Q: What is the target, and where does the binder sit?

A: It is a PPOX class F420-dependent enzyme from the Terrabacteria group, possibly one domain of it. An antibody Fv is modelled against a site made mostly of loops, with some helix and strand. All structures and binding effects here are predicted, not measured.

Q: Here are the sequences, each chain numbered sequentially rather than by an antibody scheme.

Target: MTESTGLRLPPTAVDLIEGGPLGHVVTLNEDGSPHVTCVWVGIDDGDIFFASMFNYRKTKNLMRDARVALSVESLQFHGSGLRQYLTVTGRGEVVKGGAFDLIRKLANIYIAPGAEIPPAELKVHPGYVTRIHVEEIGGVGPWAGDPPKLPSK

Starting Fv: VH: QVQLQQSGPELVRPGVSVKISCKGSGYDFDEYLIHWVKQSHAKSLEWIGVFLTFNDGANYNQKFKGRATMTVDKSSSTAYMELARLTSEDSAIYYCARLEENEFTPSGLAYWGQGTSVTVSS VL: DIVLTQSPASLAVSLGQRATISCRASESLLKDRFYYLNWFQQKPGQPPKLLISAASNLYSGVPARFIGSGSGTDFSLNIHPVEEDDTAMYFCQQDKTKPWTFGGGTKLEIK

In silico complex, binder last:
């Protein structure tokens, strides 16, 4: 029996993602070429995820080939003057259901408190939620270098 | 790729009903909403309503509520709009339409059927 | 219902010049930082064709010479340079509040 191992995000990376940065996600088209698009990203139980109400190309790509990369920017500068950013590579797991409430929660951050995106008529649509199982963490910032492992309490 | 194909022209007497079909292809029909729009001879466009294909709900423009009935047959990927108790004021072109669903920004009605002409003779 | 008033009702523009079509809403079309106003082109015997959503977002495949702008209650569609193929009816439409409503249309002719 093979156990899957994943990397936990350091608290600084969680803080960045919860601040509502614009995410760029890369998935693979059927011919293996890259597809890049913008996403709103969130954290739930320590996992990165994004959601959509419809089966867009990124969702179709991940259902076929789970390899995923994500980049998000920070507004903060590194001590050298470089803008900070987080990179993540791993595998995306797409699950149907739960997208409406997640997108509404993210819209409070990315658009405005109380934003009605998606519109209320889509509430009963299950949508798609992608969880990223992290394999590598990088970029420029306090999350760069060794991926954290949570110490024993 | 996305196509909406409507039923052919109708010539009817006042007081009857007409049922217009709209067959969707090139996309997952059950995931998207279908809108219906009336265009009169004065080139006025009026929104009739929207049908929520995934839960069989409908929102009608109050002007048409009680006379217009929107339905869907998911097995044939076909939407229907029935208009009852027709008068000469109902002579128009009727369209089905679907949004281009943008993920995080407002969308517009990007996909339209070819239109169904309904003529109510006096 | 939100009333959309278009002006002018018709205009004739020389090839290569600028056409400007106005749309005034009876109340603000702002919701959640977006303006819920769309523009459509319609040629005889054809359905409406989406040009612009959210006041200024050009729909895929629409030429960049179509420019939507405006805010609040006042919106415009600019076409520059005007080409022969632009002879059509133009409609604004709001999708902020149901029932969704359309402007009365503007006829553009190339003279």
């Amino acid at each position: 029996m093979t156990e899957s191992t994943g990397l936990r995000l350091p608290p600084t990376a969680v803080d960045l993602i919860e601040g509502g940065p614009l995410g760029h996600v890369v998935t693979l088209n059927e011919d293996g070429s890259p597809h890049v698009t913008c996403v709103w990203v969130g954290i739930d139980d320590g996992d990165i995820f994004f959601a959509s109400m419809f089966n867009y190309r990124k969702t179709k790509n991940l259902m076929r080939d789970a390899r995923v990369a994500l980049s998000v920017e920070s507004l903060q500068f590194h001590g050298s003057g470089l803008r900070q950013y987080l990179t993540v590579t791993g595998r995306g797991e797409v699950v149907k259901g739960g997208a409406f409430d997640l997108i509404r929660k993210l819209a409070n951050i990315y658009i405005a408190p109380g934003a009605e995106i998606p519109p209320a008529e889509l509430k009963v649509h299950p949508g798609y939620v992608t969880r990223i199982h992290v394999e590598e963490i990088g970029g420029v910032g306090p999350w760069a270098g060794d991926p954290p492992k949570l110490p024993s309490k | 790729q996305v196509q909406l194909q409507q039923s052919g022209p109708e010539l009817v007497r006042p007081g009857v009903s007409v049922k217009i079909s709209c067959k969707g292809s090139g996309y997952d029909f059950d995931e998207y909403l279908i809108h219906w729009v009336k265009q009169s001879h004065a080139k006025s466009l009026e929104w009739i309503g929207v049908f929520l294909t995934f839960n069989d709900g409908a929102n009608y423009n109050q002007k048409f509520k009680g006379r217009a009935t929107m339905t869907v047959d998911k097995s044939s990927s076909t939407a229907y709009m029935e208009l009852a108790r027709l008068t000469s004021e109902d002579s128009a072109i009727y369209y089905c339409a679907r949004l281009e669903e943008n993920e995080f920004t407002p969308s517009g009605l990007a996909y339209w059927g070819q239109g169904t002409s309904v003529t109510v003779s006096s | 219902d939100i009333v959309l008033t278009q002006s002018p009702a018709s205009l004739a523009v020389s090839l290569g010049q600028r056409a400007t079509i106005s749309c005034r809403a009876s109340e603000s079309l702002l919701k959640d930082r977006f303006y819920y106003l769309n523009w459509f082109q319609q040629k005889p015997g054809q359905p409406p064709k989406l040009l612009i959503s959210a006041a200024s977002n050009l729909y895929s495949g629409v030429p960049a010479r179509f420019i939507g702008s405006g805010s609040g209650t006042d919106f415009s569609l600019n076409i520059h340079p005007v080409e022969e193929d632009d002879t059509a009816m133009y409609f604004c439409q709001q999708d902020k509040t149901k029932p969704w409503t359309f402007g009365g249309g503007t006829k553009l002719e190339i003279k």

In the first trial, is the binder worse after heavy Glu31→Asp/Tyr32→His and light Asp32→Asn?

A: No, it is predicted to bind better, and becomes the reference. The shorter heavy Asp31, in CDR-H1, trades a hydrogen bond to target Tyr128 for two to His125. Heavy His32 keeps the packing on target Phe54. Light Asn32, in CDR-L1, still bonds to target Glu116's backbone and adds packing on Glu116 and Ile117, perhaps because a neutral amide sits more easily beside an acid.

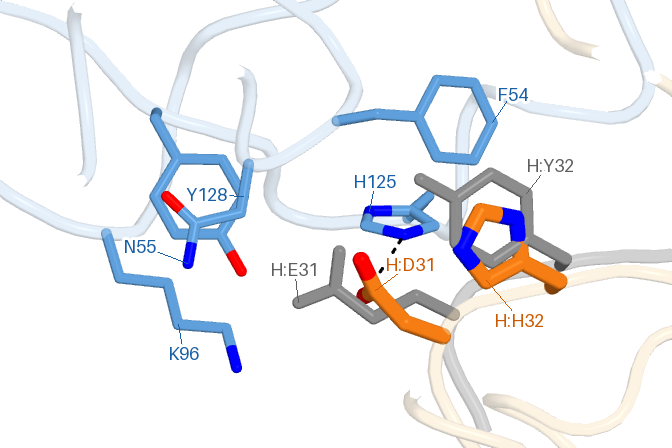
Heavy Glu31→Asp/Tyr32→His near target Phe54, His125 and Tyr128, with old side chains gray, new ones orange and target residues blue. Dashes in these pictures mark polar contacts in a single prediction; a bond that most other predictions lack is treated as absent in the text.

Q: Does heavy His32→Phe/Leu52→Ser with light Asn32→Leu give better affinity?

A: No, far poorer predicted affinity, with no reliable pose. Leucine lacks the amide that light Asn32 offers the target's Glu116 loop, but the cause cannot be singled out.

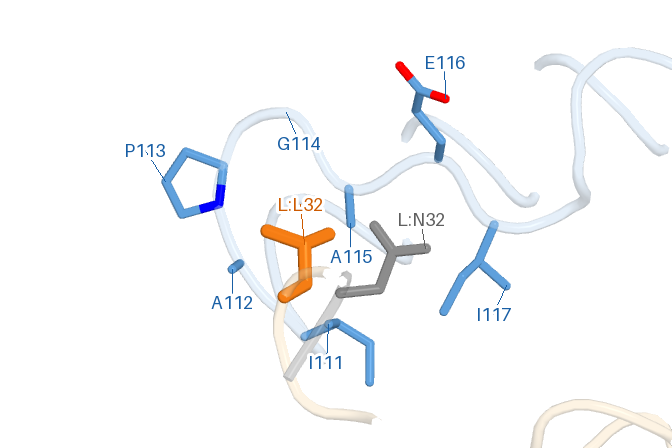
Light Asn32→Leu, laid onto the earlier pose, beside target Ala115, Glu116 and Ile117.

Q: Does heavy Phe54→Gly/Asn55→Arg with light Arg33→His/Phe34→Trp cost us anything?

A: Yes, much predicted binding is lost. Both heavy positions, in CDR-H2, let go of the target; glycine has no side chain to cover target Leu122, Val124 and His125. Heavy Asp31 also loses its bonds. Light Trp34 preserves the old packing, but light His33 drops the hydrogen bond to target Ile111's backbone.

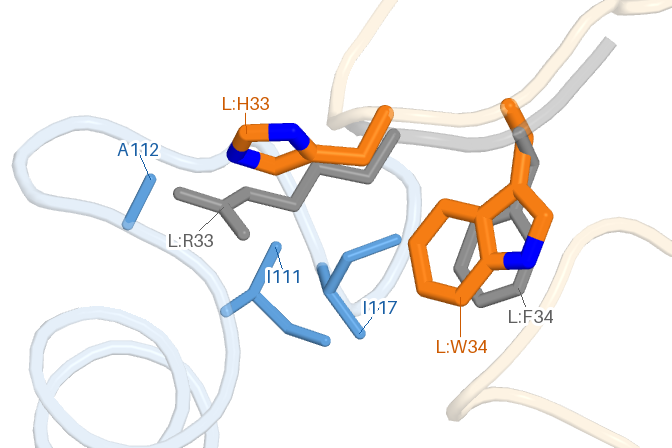
Light Arg33→His/Phe34→Trp beside target Ile111, Ala112 and Ile117.

Q: Would heavy Asp31→Tyr/Asn55→Met/Glu101→Tyr/Phe104→Ile improve our hit?

A: No, it is a large predicted setback, and the placement is uncertain. Two hydrogen-bonding acids become bulky rings, while CDR-H3 gives up the ring lying on target Val39 and Trp40. Any of these could matter.

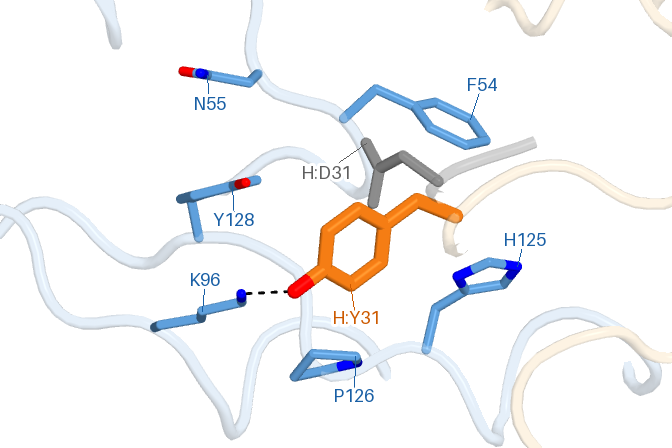
Heavy Asp31→Tyr near target Phe54, His125 and Tyr128.

Q: Is the binder worse after heavy Asp31→Glu/Glu103→Asp and light Asn32→Asp?

A: Yes, it is predicted to bind worse. The two reversions return heavy 31 to target Tyr128 and reduce light 32's packing. Heavy Asp103 exchanges a salt bridge with target Lys58 for a hydrogen bond to Met53's backbone. Its own effect cannot be separated from theirs.

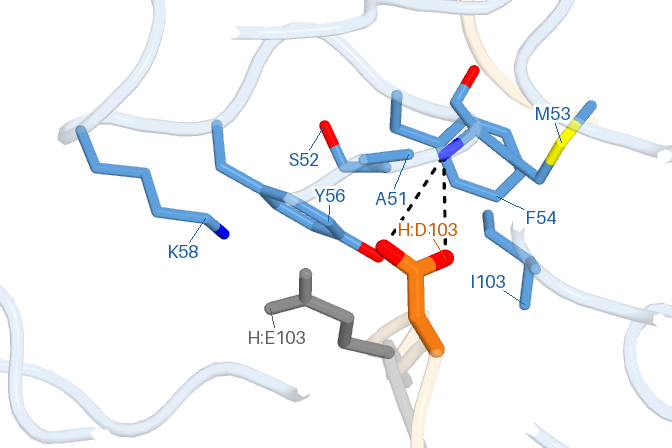
Heavy Glu103→Asp among target Ser52, Met53, Tyr56 and Lys58.

Q: Does heavy Asp31→Leu/Phe54→Thr/Phe104→Met give better affinity?

A: No, computed affinity is much poorer. Leu31 cannot replace the acid's hydrogen bonds, and the small Thr54 reaches only target Val124. Met104 still meets target Trp40, though a flexible chain may fit it less well than a ring. The salt bridge to target Lys58 also goes.

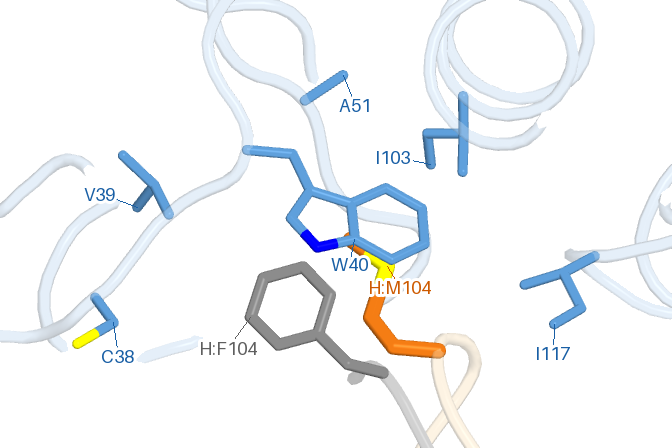
Heavy Phe104→Met near target Val39, Trp40 and Ile103.

Q: Does heavy His32→Tyr/Leu99→Val/Asn102→His with light Asn32→Asp cost any binding?

A: Yes, the model expects a loss. The heavy mutations change little: 32 stays on target Phe54, 99 makes no lasting contact, and 102 only grazes target Tyr56. Light Asp32 again sheds packing on target Glu116 and Ile117, consistent with like charges repelling.

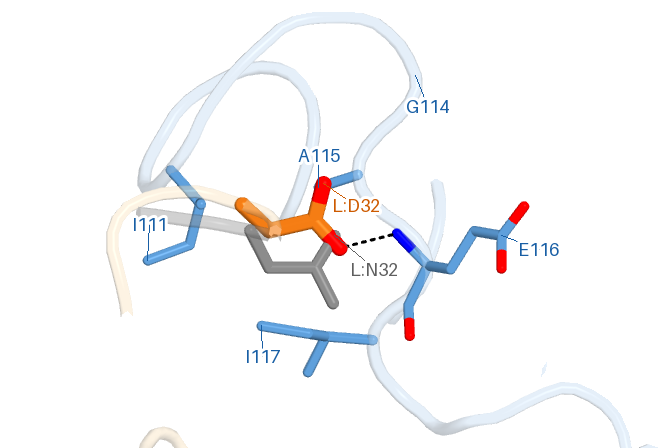
Light Asn32→Asp beside target Ala115, Glu116 and Ile117.

Q: Would swapping in heavy Asp31→Phe/Asn102→Ser and light Asn32→Val be an improvement?

A: No, the prediction is a severe setback, without a trustworthy pose. Heavy 31 and light 32 both turn from hydrogen-bonding residues into hydrophobic ones, which plausibly suits neither polar spot.

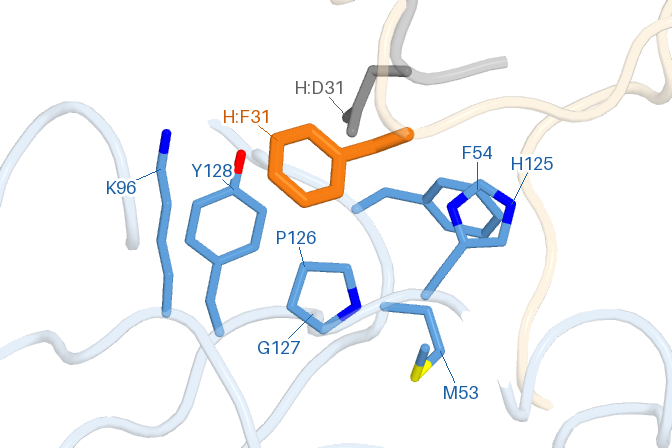
Heavy Asp31→Phe near target Phe54, His125 and Tyr128.

Q: Do we have a worse binder after heavy His32→Gln/Leu52→Lys/Phe104→Met?

A: Yes, far worse in the model. Gln32 leaves target Phe54, suggesting that a ring fits better there. Lys52 forms no salt bridge with nearby target Glu121, and Met104 keeps target Trp40 but loses Val39. Heavy Glu103 also parts from target Lys58.

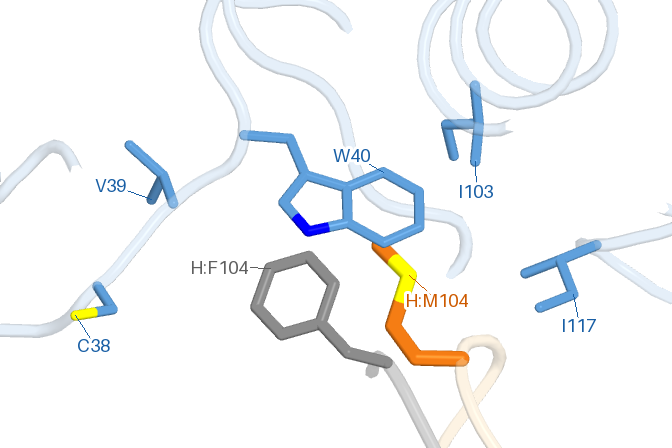
Heavy Phe104→Met beside target Val39 and Trp40.

Q: Does heavy Leu33→Val/Asn102→Tyr/Glu103→Asp/Thr105→Gly give better affinity?

A: Yes, predicted affinity is better, making this the reference. Where Asn102 only brushed the target, Tyr102 packs on target Phe54, Pro119, Glu121 and Leu122 and hydrogen-bonds to Glu121. Its ring and hydroxyl suit that mixed surface. Asp103 gives up target Lys58 but bonds to Tyr56 and Met53's backbone, and packs against Phe54 and Pro118. Val33 and Gly105 hardly touch the target, though glycine may let CDR-H3 settle. Credit belongs to the set.

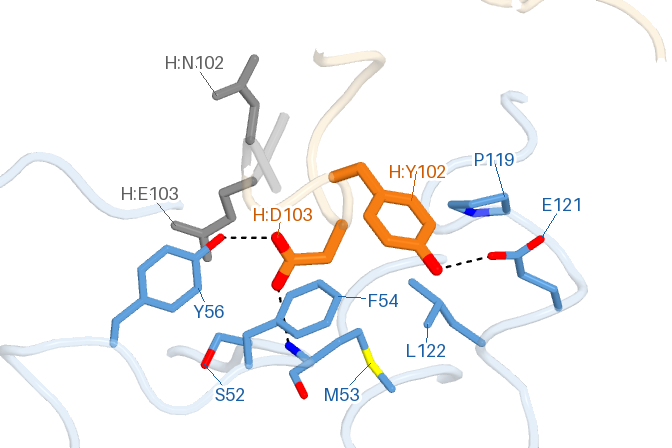
Heavy Asn102→Tyr/Glu103→Asp, with the old binder laid onto the new pose, among target Met53, Phe54, Tyr56, Pro119 and Glu121.

Q: Is there a cost to heavy Val33→Thr/Phe54→Lys/Phe104→Met with light Asn32→Leu?

A: Yes, a large predicted loss, and no dependable pose emerges. The mutations put a charge where heavy Phe54 covered target Leu122 and Val124, remove the ring from target Trp40 and take away light 32's amide. Their shares are unknown.

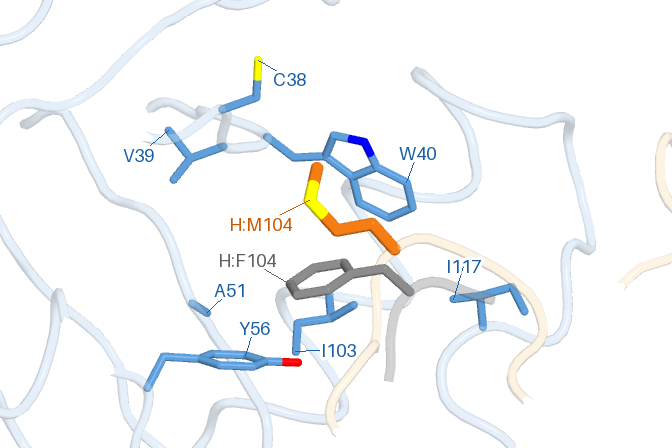
Heavy Phe104→Met near target Trp40, Tyr56 and Ile103.

Q: Would heavy His32→Phe/Gly105→Phe with light Asn32→Tyr/Arg33→Gly improve on the reference?

A: No, it is modelled as a major setback, with the pose unresolved. Larger rings at heavy 105 and light 32 might crowd target Ile117, while light Gly33 lacks the side chain that lay on target Ile111 and Ala112.

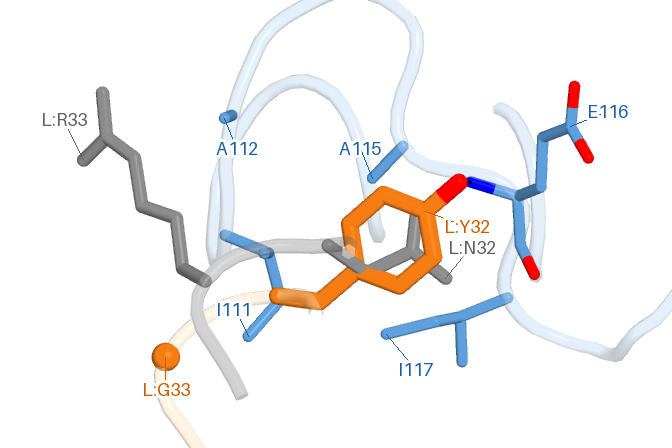
Light Asn32→Tyr/Arg33→Gly beside target Ile111, Ala112, Glu116 and Ile117.

Q: Is binding worse after heavy Leu52→Phe/Glu101→Asp/Tyr102→Asp?

A: Yes, the prediction is worse. Phe52 stays on target Glu121 and Asp101 on target Phe54, but the short Asp102 loses all of the tyrosine's contacts. Neighbouring Asp103 loses packing too, suggesting that the ring helps seat the loop.

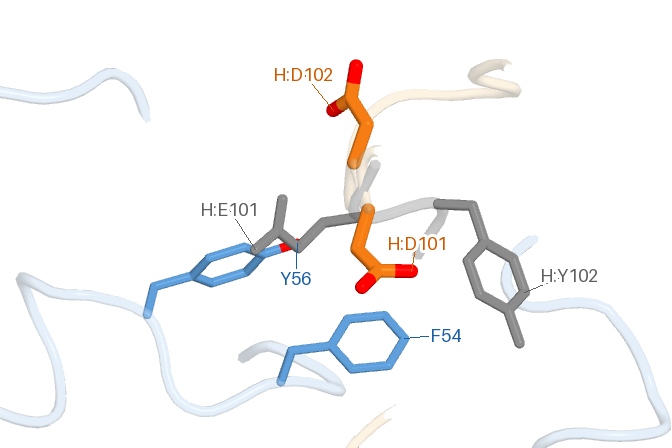
Heavy Glu101→Asp/Tyr102→Asp, with the old binder laid onto the new pose, near target Phe54 and Tyr56.

Q: Does heavy Thr53→Val/Phe54→Met/Glu101→His give better affinity?

A: Yes, computed affinity improves, and this becomes the reference. Val53 stays off the target. Met54 keeps target Val124 and His125 but loses Leu122, while His101 packs on target Phe54 and Tyr56 as glutamate did. A ring may suit those aromatics better, but the contacts do not explain the gain.

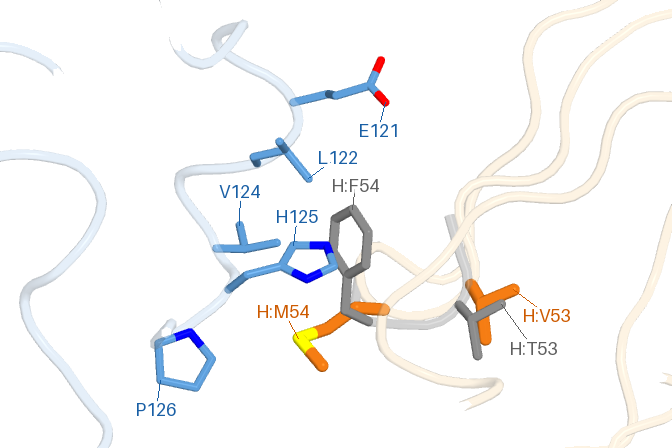
Heavy Thr53→Val/Phe54→Met near target Leu122, Val124 and His125.

Q: Does heavy Asp28→Tyr/Asn55→Leu/Tyr102→Asn/Phe104→Tyr cost us binding?

A: Yes, predicted binding falls sharply and the pose shifts. Tyr28 loses the hydrogen bond to target Asn55, and Asn102 merely skims target Tyr56. Leu55 finds new packing and Tyr104 bonds to target Ala51's backbone, but heavy Asp31, His32 and Met54 each lose a previous contact.

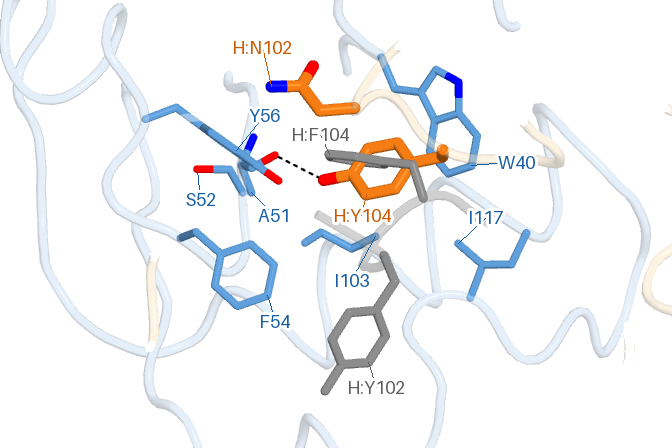
Heavy Tyr102→Asn/Phe104→Tyr among target Trp40, Ala51, Phe54 and Tyr56.

Q: Which design is best overall?

A: The one completed by heavy Thr53→Val/Phe54→Met/Glu101→His, which carries forward the mutations of the first and tenth trials. It is predicted to bind far better than the start, with a confidently modelled interface.

Final Fv: VH: QVQLQQSGPELVRPGVSVKISCKGSGYDFDDHVIHWVKQSHAKSLEWIGVFLVMNDGANYNQKFKGRATMTVDKSSSTAYMELARLTSEDSAIYYCARLEHYDFGPSGLAYWGQGTSVTVSS VL: DIVLTQSPASLAVSLGQRATISCRASESLLKNRFYYLNWFQQKPGQPPKLLISAASNLYSGVPARFIGSGSGTDFSLNIHPVEEDDTAMYFCQQDKTKPWTFGGGTKLEIK

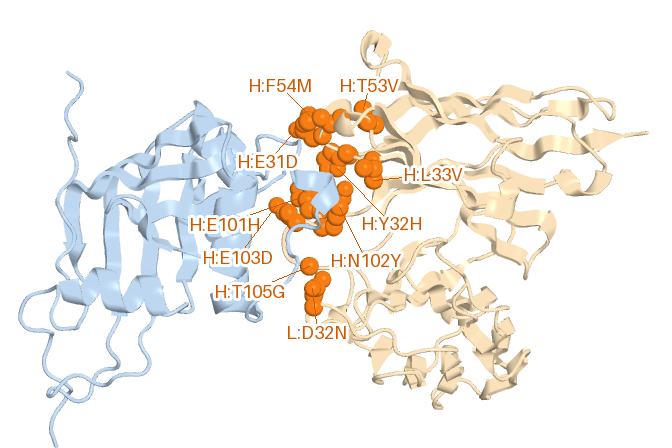
The final complex, with the target pale blue, the binder pale orange and side chains that differ from the start as orange spheres.

Q: What does this target want from a binder?

A: The predictions favor a CDR-H3 built around aromatic contacts: heavy His101 on target Phe54 and Tyr56, Tyr102 reaching target Pro119 and Glu121, a short acid at 103 bonding to target Met53 and Tyr56, and Phe104 on target Trp40 and Ile103.

Around that core, they favor aspartate at heavy 31 for hydrogen bonding, histidine at heavy 32, and a sizeable hydrophobic residue at heavy 54 against target Val124 and His125. The light chain contributes a neutral amide at 32 beside target Glu116, Arg33 and Phe34 on target Ile111, and Lys98 paired with target Glu121.

They disfavor hydrophobic residues at heavy 31, replacing light Asn32 or heavy Phe104, shrinking heavy Tyr102, and small or charged residues at heavy 54. Every trial combines mutations, so each single-position preference remains an inference.